Client: My target is a DUF1311 domain-containing protein from Thiotrichaceae, possibly just one domain of it.

Target sequence: MRVHYGIALSLCLLSTPALALKCNPEGTQMEMNQCAADDFAKADQALNDAYQALRKKYKDNKPYLKQLKQAQRAWIKFRDAELAAMFACDDEMRMCWGSMYPLLHLYEKETLTENRTKQLKLYLEKGPNPAAGAMESTSQ

My starting minibinder, 79 residues long: MAFEFFGKEIPEDLAKKYKSAEDLQRILRAAARVALKGKYPRPIRSMIDDLRAAGFTDEDIEAIFAENEEMAEALRSLR

Folding the sequences together gives this model.
């Protein structure tokens, strides 16, 4: 076994300082990619906030919380599969989609995430089942 | 490899970016969608510059973007 190979690999990866990138929507491709990453991070946080608000509101409904967790896990798998279908490519993504691929992918991921958040917010507002609003409204 | 787009040959250096007429049109739609949200106008501007460099006139570009309302609106929003 040769110790020299392990040392060479470690040295290249750890010694390079990272440049801080700032979002600039009129900037370079990498600066625009940072904007898209920041926008997705905000959408992801909003989704997590809506999901946690649902868990808090229905904390005493264990069957619902179990199925909601499973639904959210399934939705994450759906989101990833939907993105893979949107950008389907039998080559490298840059060959099919150009240098804009990271920006486009993050934008569509944000959009899917925002749409799920809207759905969870409807559950918070109107209840998670077809009868919730109607049953709450009636004296019967 | 060179290809035709709206009746004009795409030069080889641009064909390395946009591998086919189908890919070019697909990327234009995606860039228009992003620009229409008012977030990232530079990608669609860069693609328009690429088309101009390939000999597309303003009338040609309007015809390309008239494909659907979203693309037409994105082009108008770049003013």

What is the site like?

Consultant: It is mostly helical, spanning the target's Met32 to Asp39 and Arg94 to Glu110, plus a loop at Pro25 to Gly27. All structures and binding changes here are computed, not measured. Your starting binder, which has no reliable placement, is the reference until a candidate beats it.

Client: Does Lys17→Leu, in the binder's first helix, make it stick better?

Consultant: Lys17 has no dependable contacts. Predicted binding stays roughly where it was, and the binder remains unplaced, so lysine stays.

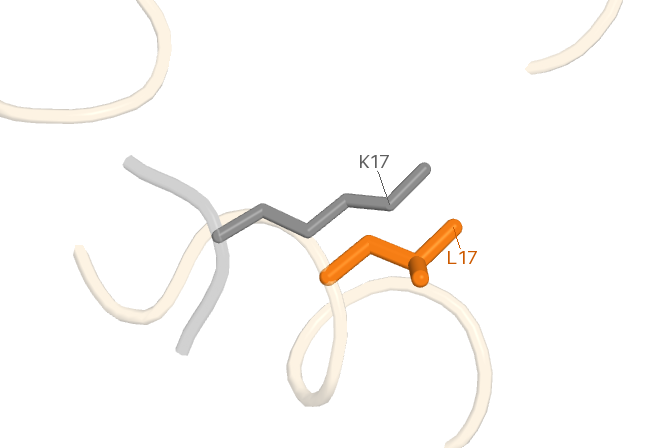
Lys17→Leu, with no target residue near enough to draw; close-ups show old side chains gray, new ones orange and target residues blue. Each close-up shows one of several predicted models, with close polar atoms joined by dashes; a bond that most other predictions lack is treated as absent in the text.

Client: Does Val34→Ala, in the second helix, hurt or help?

Consultant: Val34 has no established partner either. The substitution hurts predicted binding, and there are no trustworthy contacts to explain why.

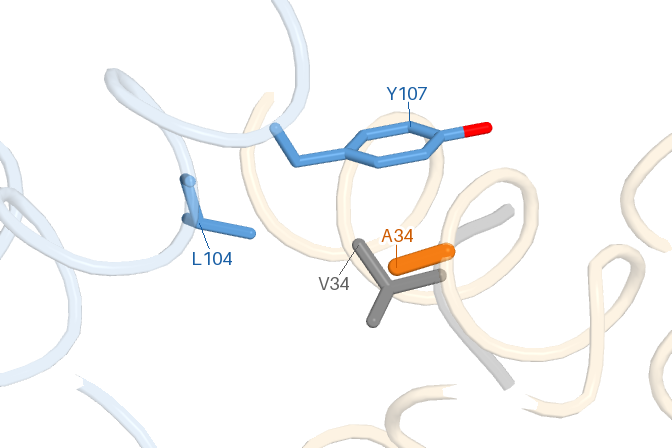
Val34→Ala beside the target's Leu104 and Tyr107.

Client: Do Asp23→Ser and Pro43→Ala, in the second and third helices, push affinity up or down?

Consultant: Neither old residue has known contacts. Predicted affinity goes up, making this the reference. Ser23 grazes the target's Cys96, and Ala43 rests against its Met32 and Met100. A small nonpolar group plausibly suits those methionines, though either substitution could be responsible.

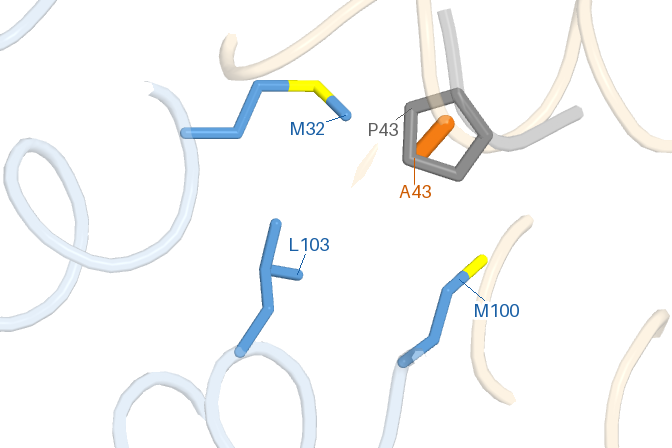
Pro43→Ala with the target's Met32, Met100 and Leu103.

Client: Does the candidate with Arg26→Gly and Arg42→Phe hold on more tightly?

Consultant: Arg26, in the second helix, hydrogen-bonds to the target's Cys96 backbone and lies against Trp97. Arg42, in the third, bonds to the target's Gly27 backbone and touches Glu26 and Met32. Seemingly not: the modelled grip loosens greatly. The placement becomes uncertain, perhaps because neither new side chain can donate those bonds.

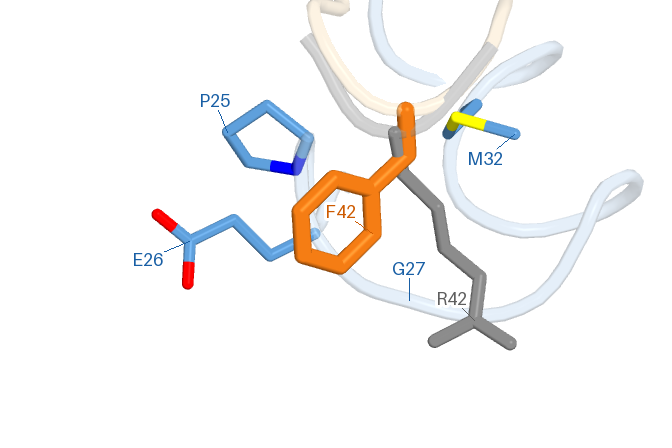
Arg42→Phe with the target's Glu26, Gly27 and Met32.

Client: Do the loop substitutions Lys19→Trp and Tyr40→Arg leave binding unchanged?

Consultant: Lys19 pairs with the target's Asp91 and touches Met95. Tyr40 nestles against the target's Cys35, Ala36 and Leu103, hydrogen-bonding to the first two's backbone and to Asp39. No, predicted binding falls sharply, with no clear docking. Losing the salt bridge, the ring's fit or both could explain it.

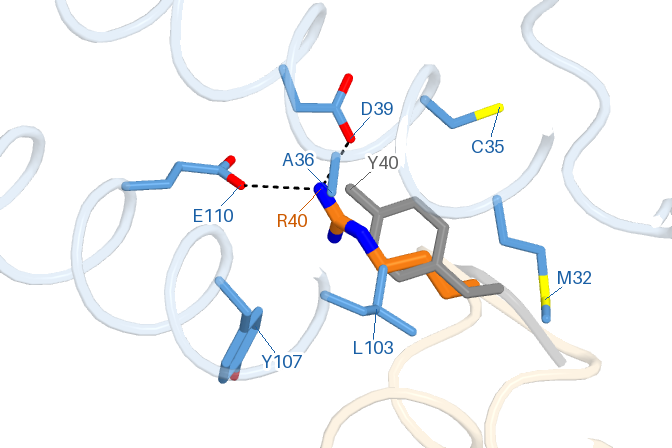
Tyr40→Arg with the target's Cys35, Ala36, Asp39 and Leu103.

Client: Would Ala31→Glu with Arg33→Thr tighten or loosen the grip?

Consultant: Both sit in the second helix. Ala31 brushes the target's Met100 and Leu104. Arg33 forms a salt bridge with the target's Glu108, leans on Tyr107 and bonds to it through the binder's backbone. They are expected to loosen it, leaving the position unresolved. Glutamate brings charge to a greasy patch, and threonine cannot make the bridge; either may matter.

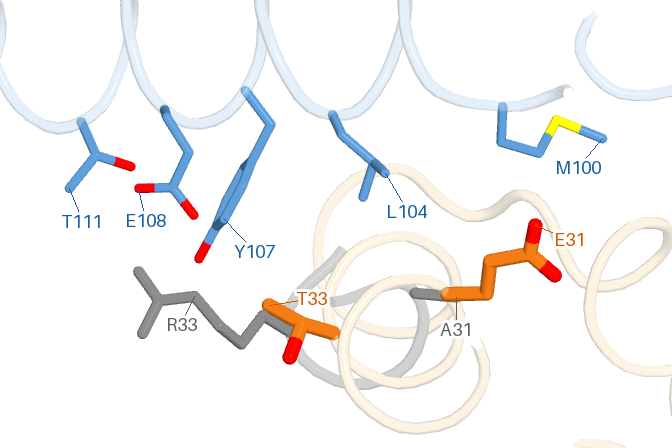
Arg33→Thr and Ala31→Glu near the target's Met100, Leu104, Tyr107 and Glu108.

Client: Does Arg33→Ile alone improve binding?

Consultant: It replaces the same partner of the target's Tyr107 and Glu108. No, predicted binding is worse, and the binder doesn't settle. This isolates Arg33, whose long, charged side chain probably serves Glu108 as a branched hydrocarbon cannot.

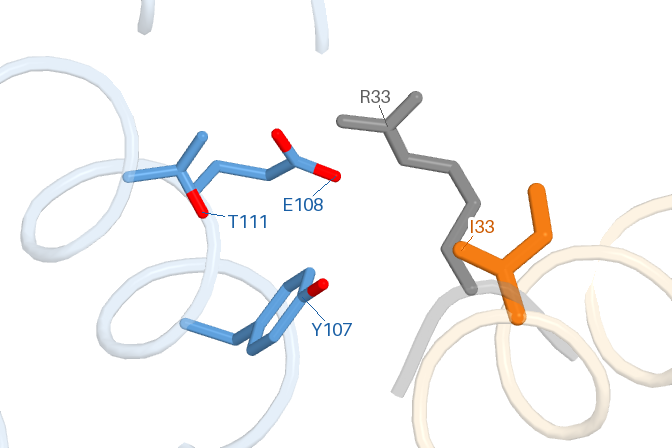
Arg33→Ile with the target's Tyr107 and Glu108.

Client: Do Lys19→Arg and Arg26→Glu hurt or help?

Consultant: Lys19 meets the target's Asp91 and Met95, and Arg26 its Cys96 and Trp97. The pair hurts in the prediction, and no firm arrangement emerges. Position 19 keeps its charge, so I suspect glutamate, which cannot donate a bond to a backbone carbonyl, but the effects aren't separated.

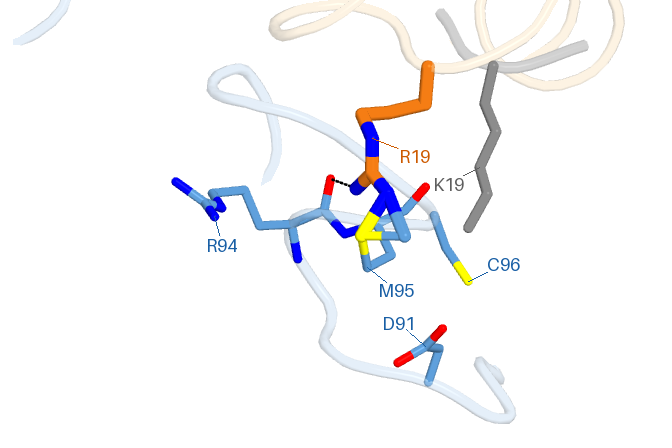
Lys19→Arg with the target's Asp91, Arg94 and Met95.

Client: Which way do Arg33→Phe and Tyr40→Arg push affinity?

Consultant: Arg33 pairs with the target's Glu108, while Tyr40 fits against its Cys35, Ala36 and Leu103. Down, by prediction, with the docking in doubt. The binder still offers a ring and a positive charge, but apparently in unsuitable places.

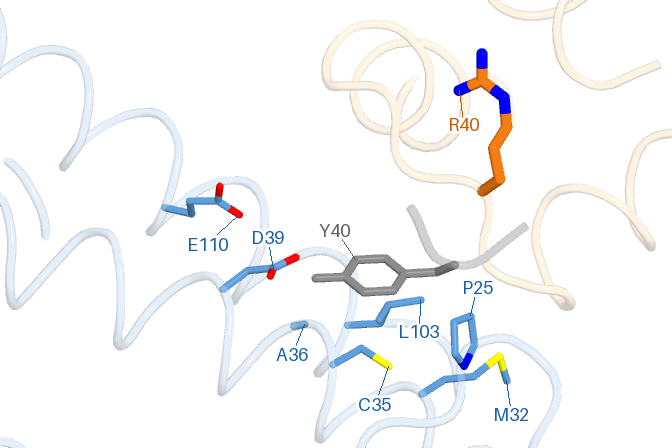
Tyr40→Arg with the target's Cys35, Ala36, Leu103 and Glu110.

Client: Does the candidate with Arg33→Lys and Val34→Phe hold more tightly?

Consultant: Arg33 reaches the target's Glu108, and Val34 now touches its Leu103 and Tyr107. Seemingly not; the computed grip loosens and the placement is unreliable. Lysine may not reproduce arginine's geometry, or phenylalanine may crowd the site.

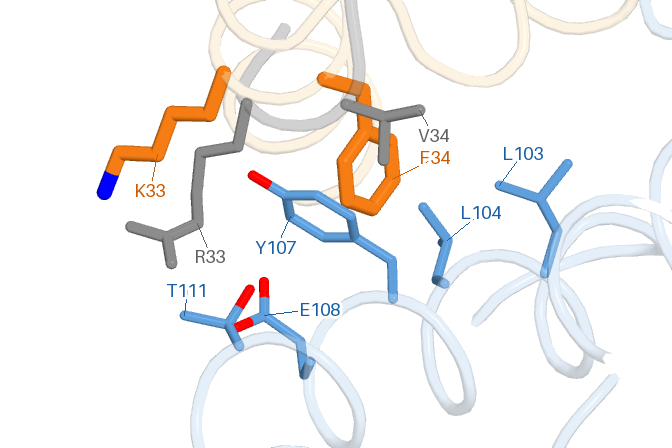
Val34→Phe and Arg33→Lys, laid onto the reference's pose, near the target's Leu103, Tyr107 and Glu108.

Client: Do Arg33→Ile and Lys39→Asn leave binding unchanged?

Consultant: Arg33 bridges to the target's Glu108, and the binder's loop residue Lys39 to the target's Asp39 and Glu110. No, predicted binding drops steeply, without a definite position. The fall exceeds that for Arg33→Ile alone, suggesting that Lys39's charge matters too.

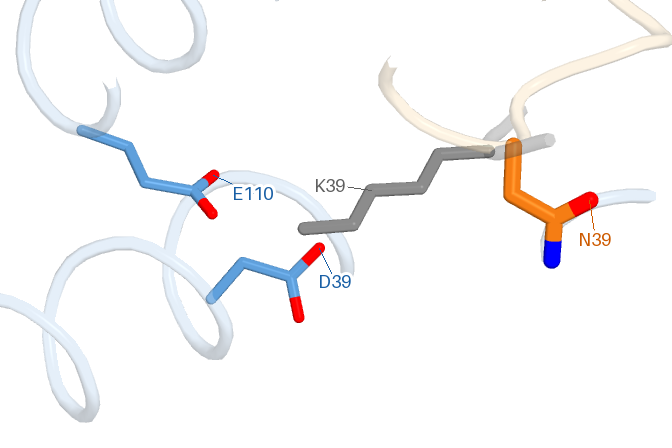
Lys39→Asn with the target's Asp39 and Glu110.

Client: Would Val34→Pro tighten or loosen the grip?

Consultant: Val34 lies against the target's Leu103 and Tyr107. It is predicted to tighten it greatly, so this becomes the reference. Pro34 retains only the Tyr107 contact. The binder's Tyr40 also loses its bond to the target's Ala36 backbone, and the binder's Met47 leaves the target's Met100. Contacts don't explain the gain; proline may reshape the helix favorably, as alanine would not.

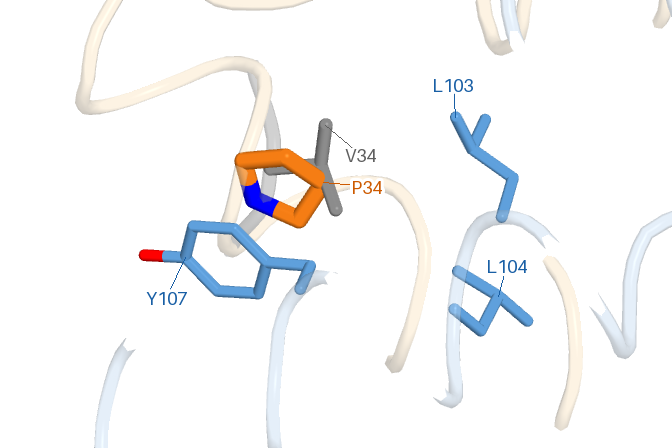
Val34→Pro with the target's Leu103, Leu104 and Tyr107.

Client: Do Arg26→Gln and Arg79→Gln make the binder stick better?

Consultant: Arg26 engages the target's Cys96 backbone and Trp97; Arg79, at the binder's tail, has no steady partner. Yes, predicted binding improves, and both enter the reference. Gln26 keeps both contacts, Gln79 stays free, and the binder's Arg33 gains packing against the target's Glu108. Position 26 seems to need a hydrogen-bond donor more than a charge, though the gain can't be assigned to either substitution.

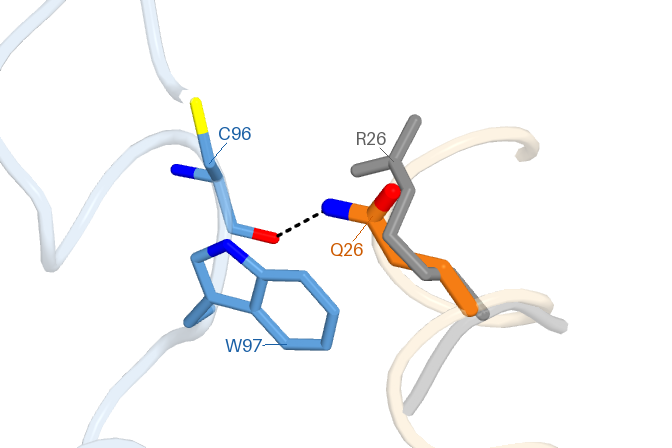
Arg26→Gln with the target's Cys96 and Trp97.

Client: Do Tyr40→Lys and Arg42→Glu hurt or help?

Consultant: Tyr40 contacts the target's Cys35, Ala36, Asp39 and Leu103, and Arg42 its Glu26, Gly27 and Met32. They hurt predicted binding badly, and the binder shifts. Lys40 pairs with the target's Asp39 and Glu110 and touches Tyr107, while Glu42 meets its Pro25. The binder's Lys17 gains the target's Ser99 and Met100, but its Lys39 loses the bridge to Asp39. The new contacts apparently cannot replace the old fit.

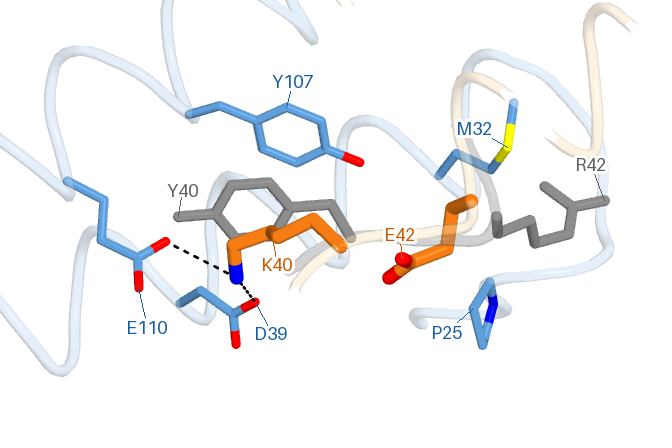
Tyr40→Lys and Arg42→Glu, with the old binder laid onto the new pose, near the target's Pro25, Asp39, Tyr107 and Glu110.

Client: Do Ile27→Lys and Tyr40→Ser push affinity up or down?

Consultant: Ile27, in the second helix, sits against the target's Trp97 and Met100, and Tyr40 against its Cys35, Ala36 and Leu103. Far down, in the prediction, with no convincing placement. Both substitutions probably sacrifice hydrophobic packing, one by adding charge and the other by removing the ring.

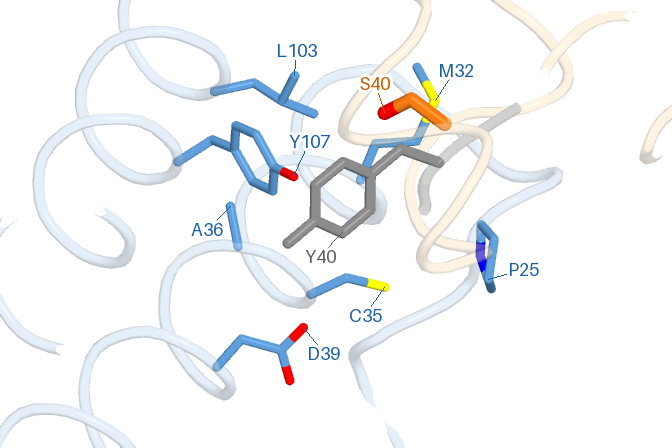
Tyr40→Ser with the target's Cys35, Ala36, Asp39 and Leu103.

Client: Does the candidate with Ser23→Asp and Pro34→Val hold more tightly?

Consultant: Ser23 now hydrogen-bonds to the target's Cys96 backbone, and Pro34 touches its Tyr107. Seemingly not; the modelled grip loosens greatly. The restored residues touch the same partners, but the binder's positions 23 and 26 both lose their bonds to Cys96. A new salt bridge from the binder's Arg45 to the target's Glu26 doesn't compensate. Losing proline probably contributes, and so may losing serine's hydroxyl.

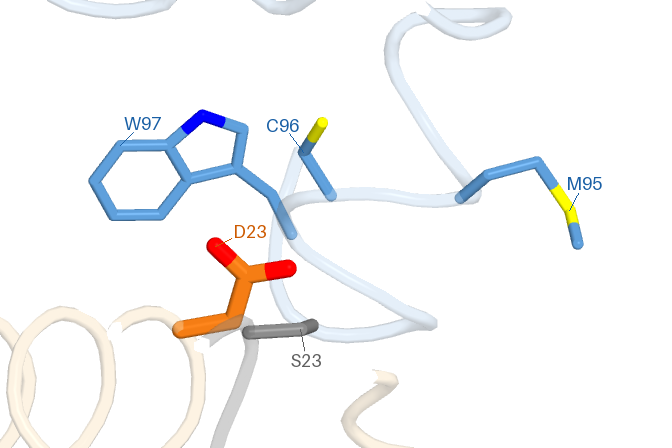
Ser23→Asp with the target's Met95, Cys96 and Trp97.

Client: Do Pro41→Ile and Arg42→Asp leave binding unchanged?

Consultant: Pro41, in the third helix, skims the target's Pro25 and Glu26, while Arg42 bonds to its Gly27 backbone. No, predicted binding plunges, and the docking becomes uncertain. Aspartate may repel the target's Glu26 and cannot donate that bond, though losing proline could also alter the helix.

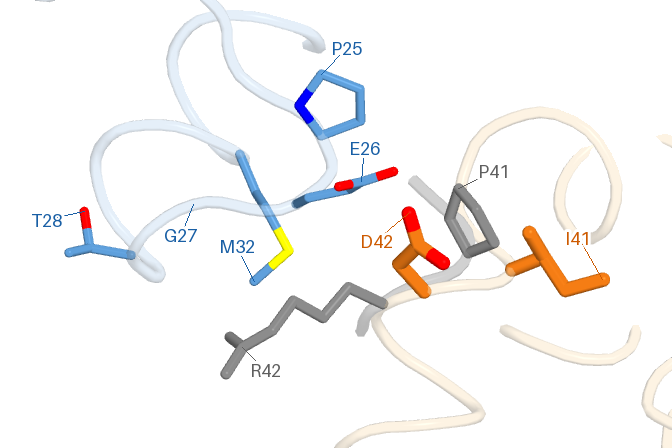
Arg42→Asp and Pro41→Ile with the target's Pro25, Glu26, Gly27 and Met32.

Client: Which design comes out best?

Consultant: The one carrying Asp23→Ser, Arg26→Gln, Val34→Pro, Pro43→Ala and Arg79→Gln. It is predicted to bind far better than the start, with a confidently modelled interface.

Its sequence: MAFEFFGKEIPEDLAKKYKSAESLQQILRAAARPALKGKYPRAIRSMIDDLRAAGFTDEDIEAIFAENEEMAEALRSLQ

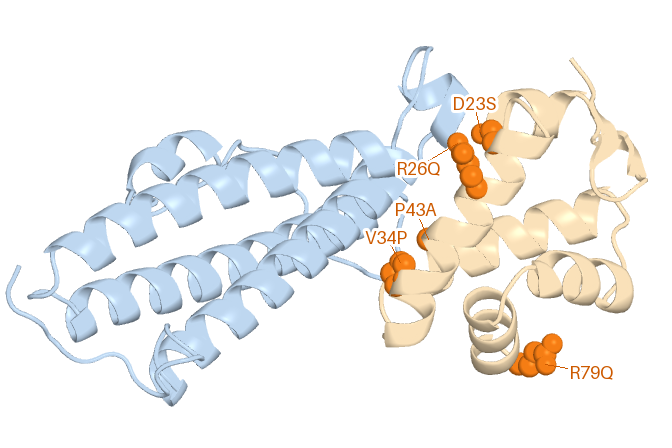
The final complex, with the target pale blue, the binder pale orange and side chains that differ from the start as orange spheres.

Client: So what does this target want from a binder?

Consultant: The predictions favor hydrogen-bond donors for its exposed backbone: the binder's Ser23 and Gln26 for the target's Cys96, and Arg42 for its Gly27. They favor nonpolar side chains nearby, with Ile27 against the target's Trp97 and Met100, Ala30 against its Leu104, and Ala43 against its Met32 and Met100. Proline at binder position 34, beside the target's Tyr107, gives the clearest single gain.

They also favor keeping Tyr40's ring against the target's Cys35, Ala36 and Leu103, with its hydroxyl available to Asp39. Positive charges suit the acidic edge, with Arg33 facing the target's Glu108 and Lys39 its Asp39 and Glu110.

They argue against replacing the binder's Arg33, Tyr40 or Arg42, putting acids at 23, 26 or 42, and adding charge at 27 or 31. Most of those warnings rest on paired substitutions, so the individual causes remain inferences.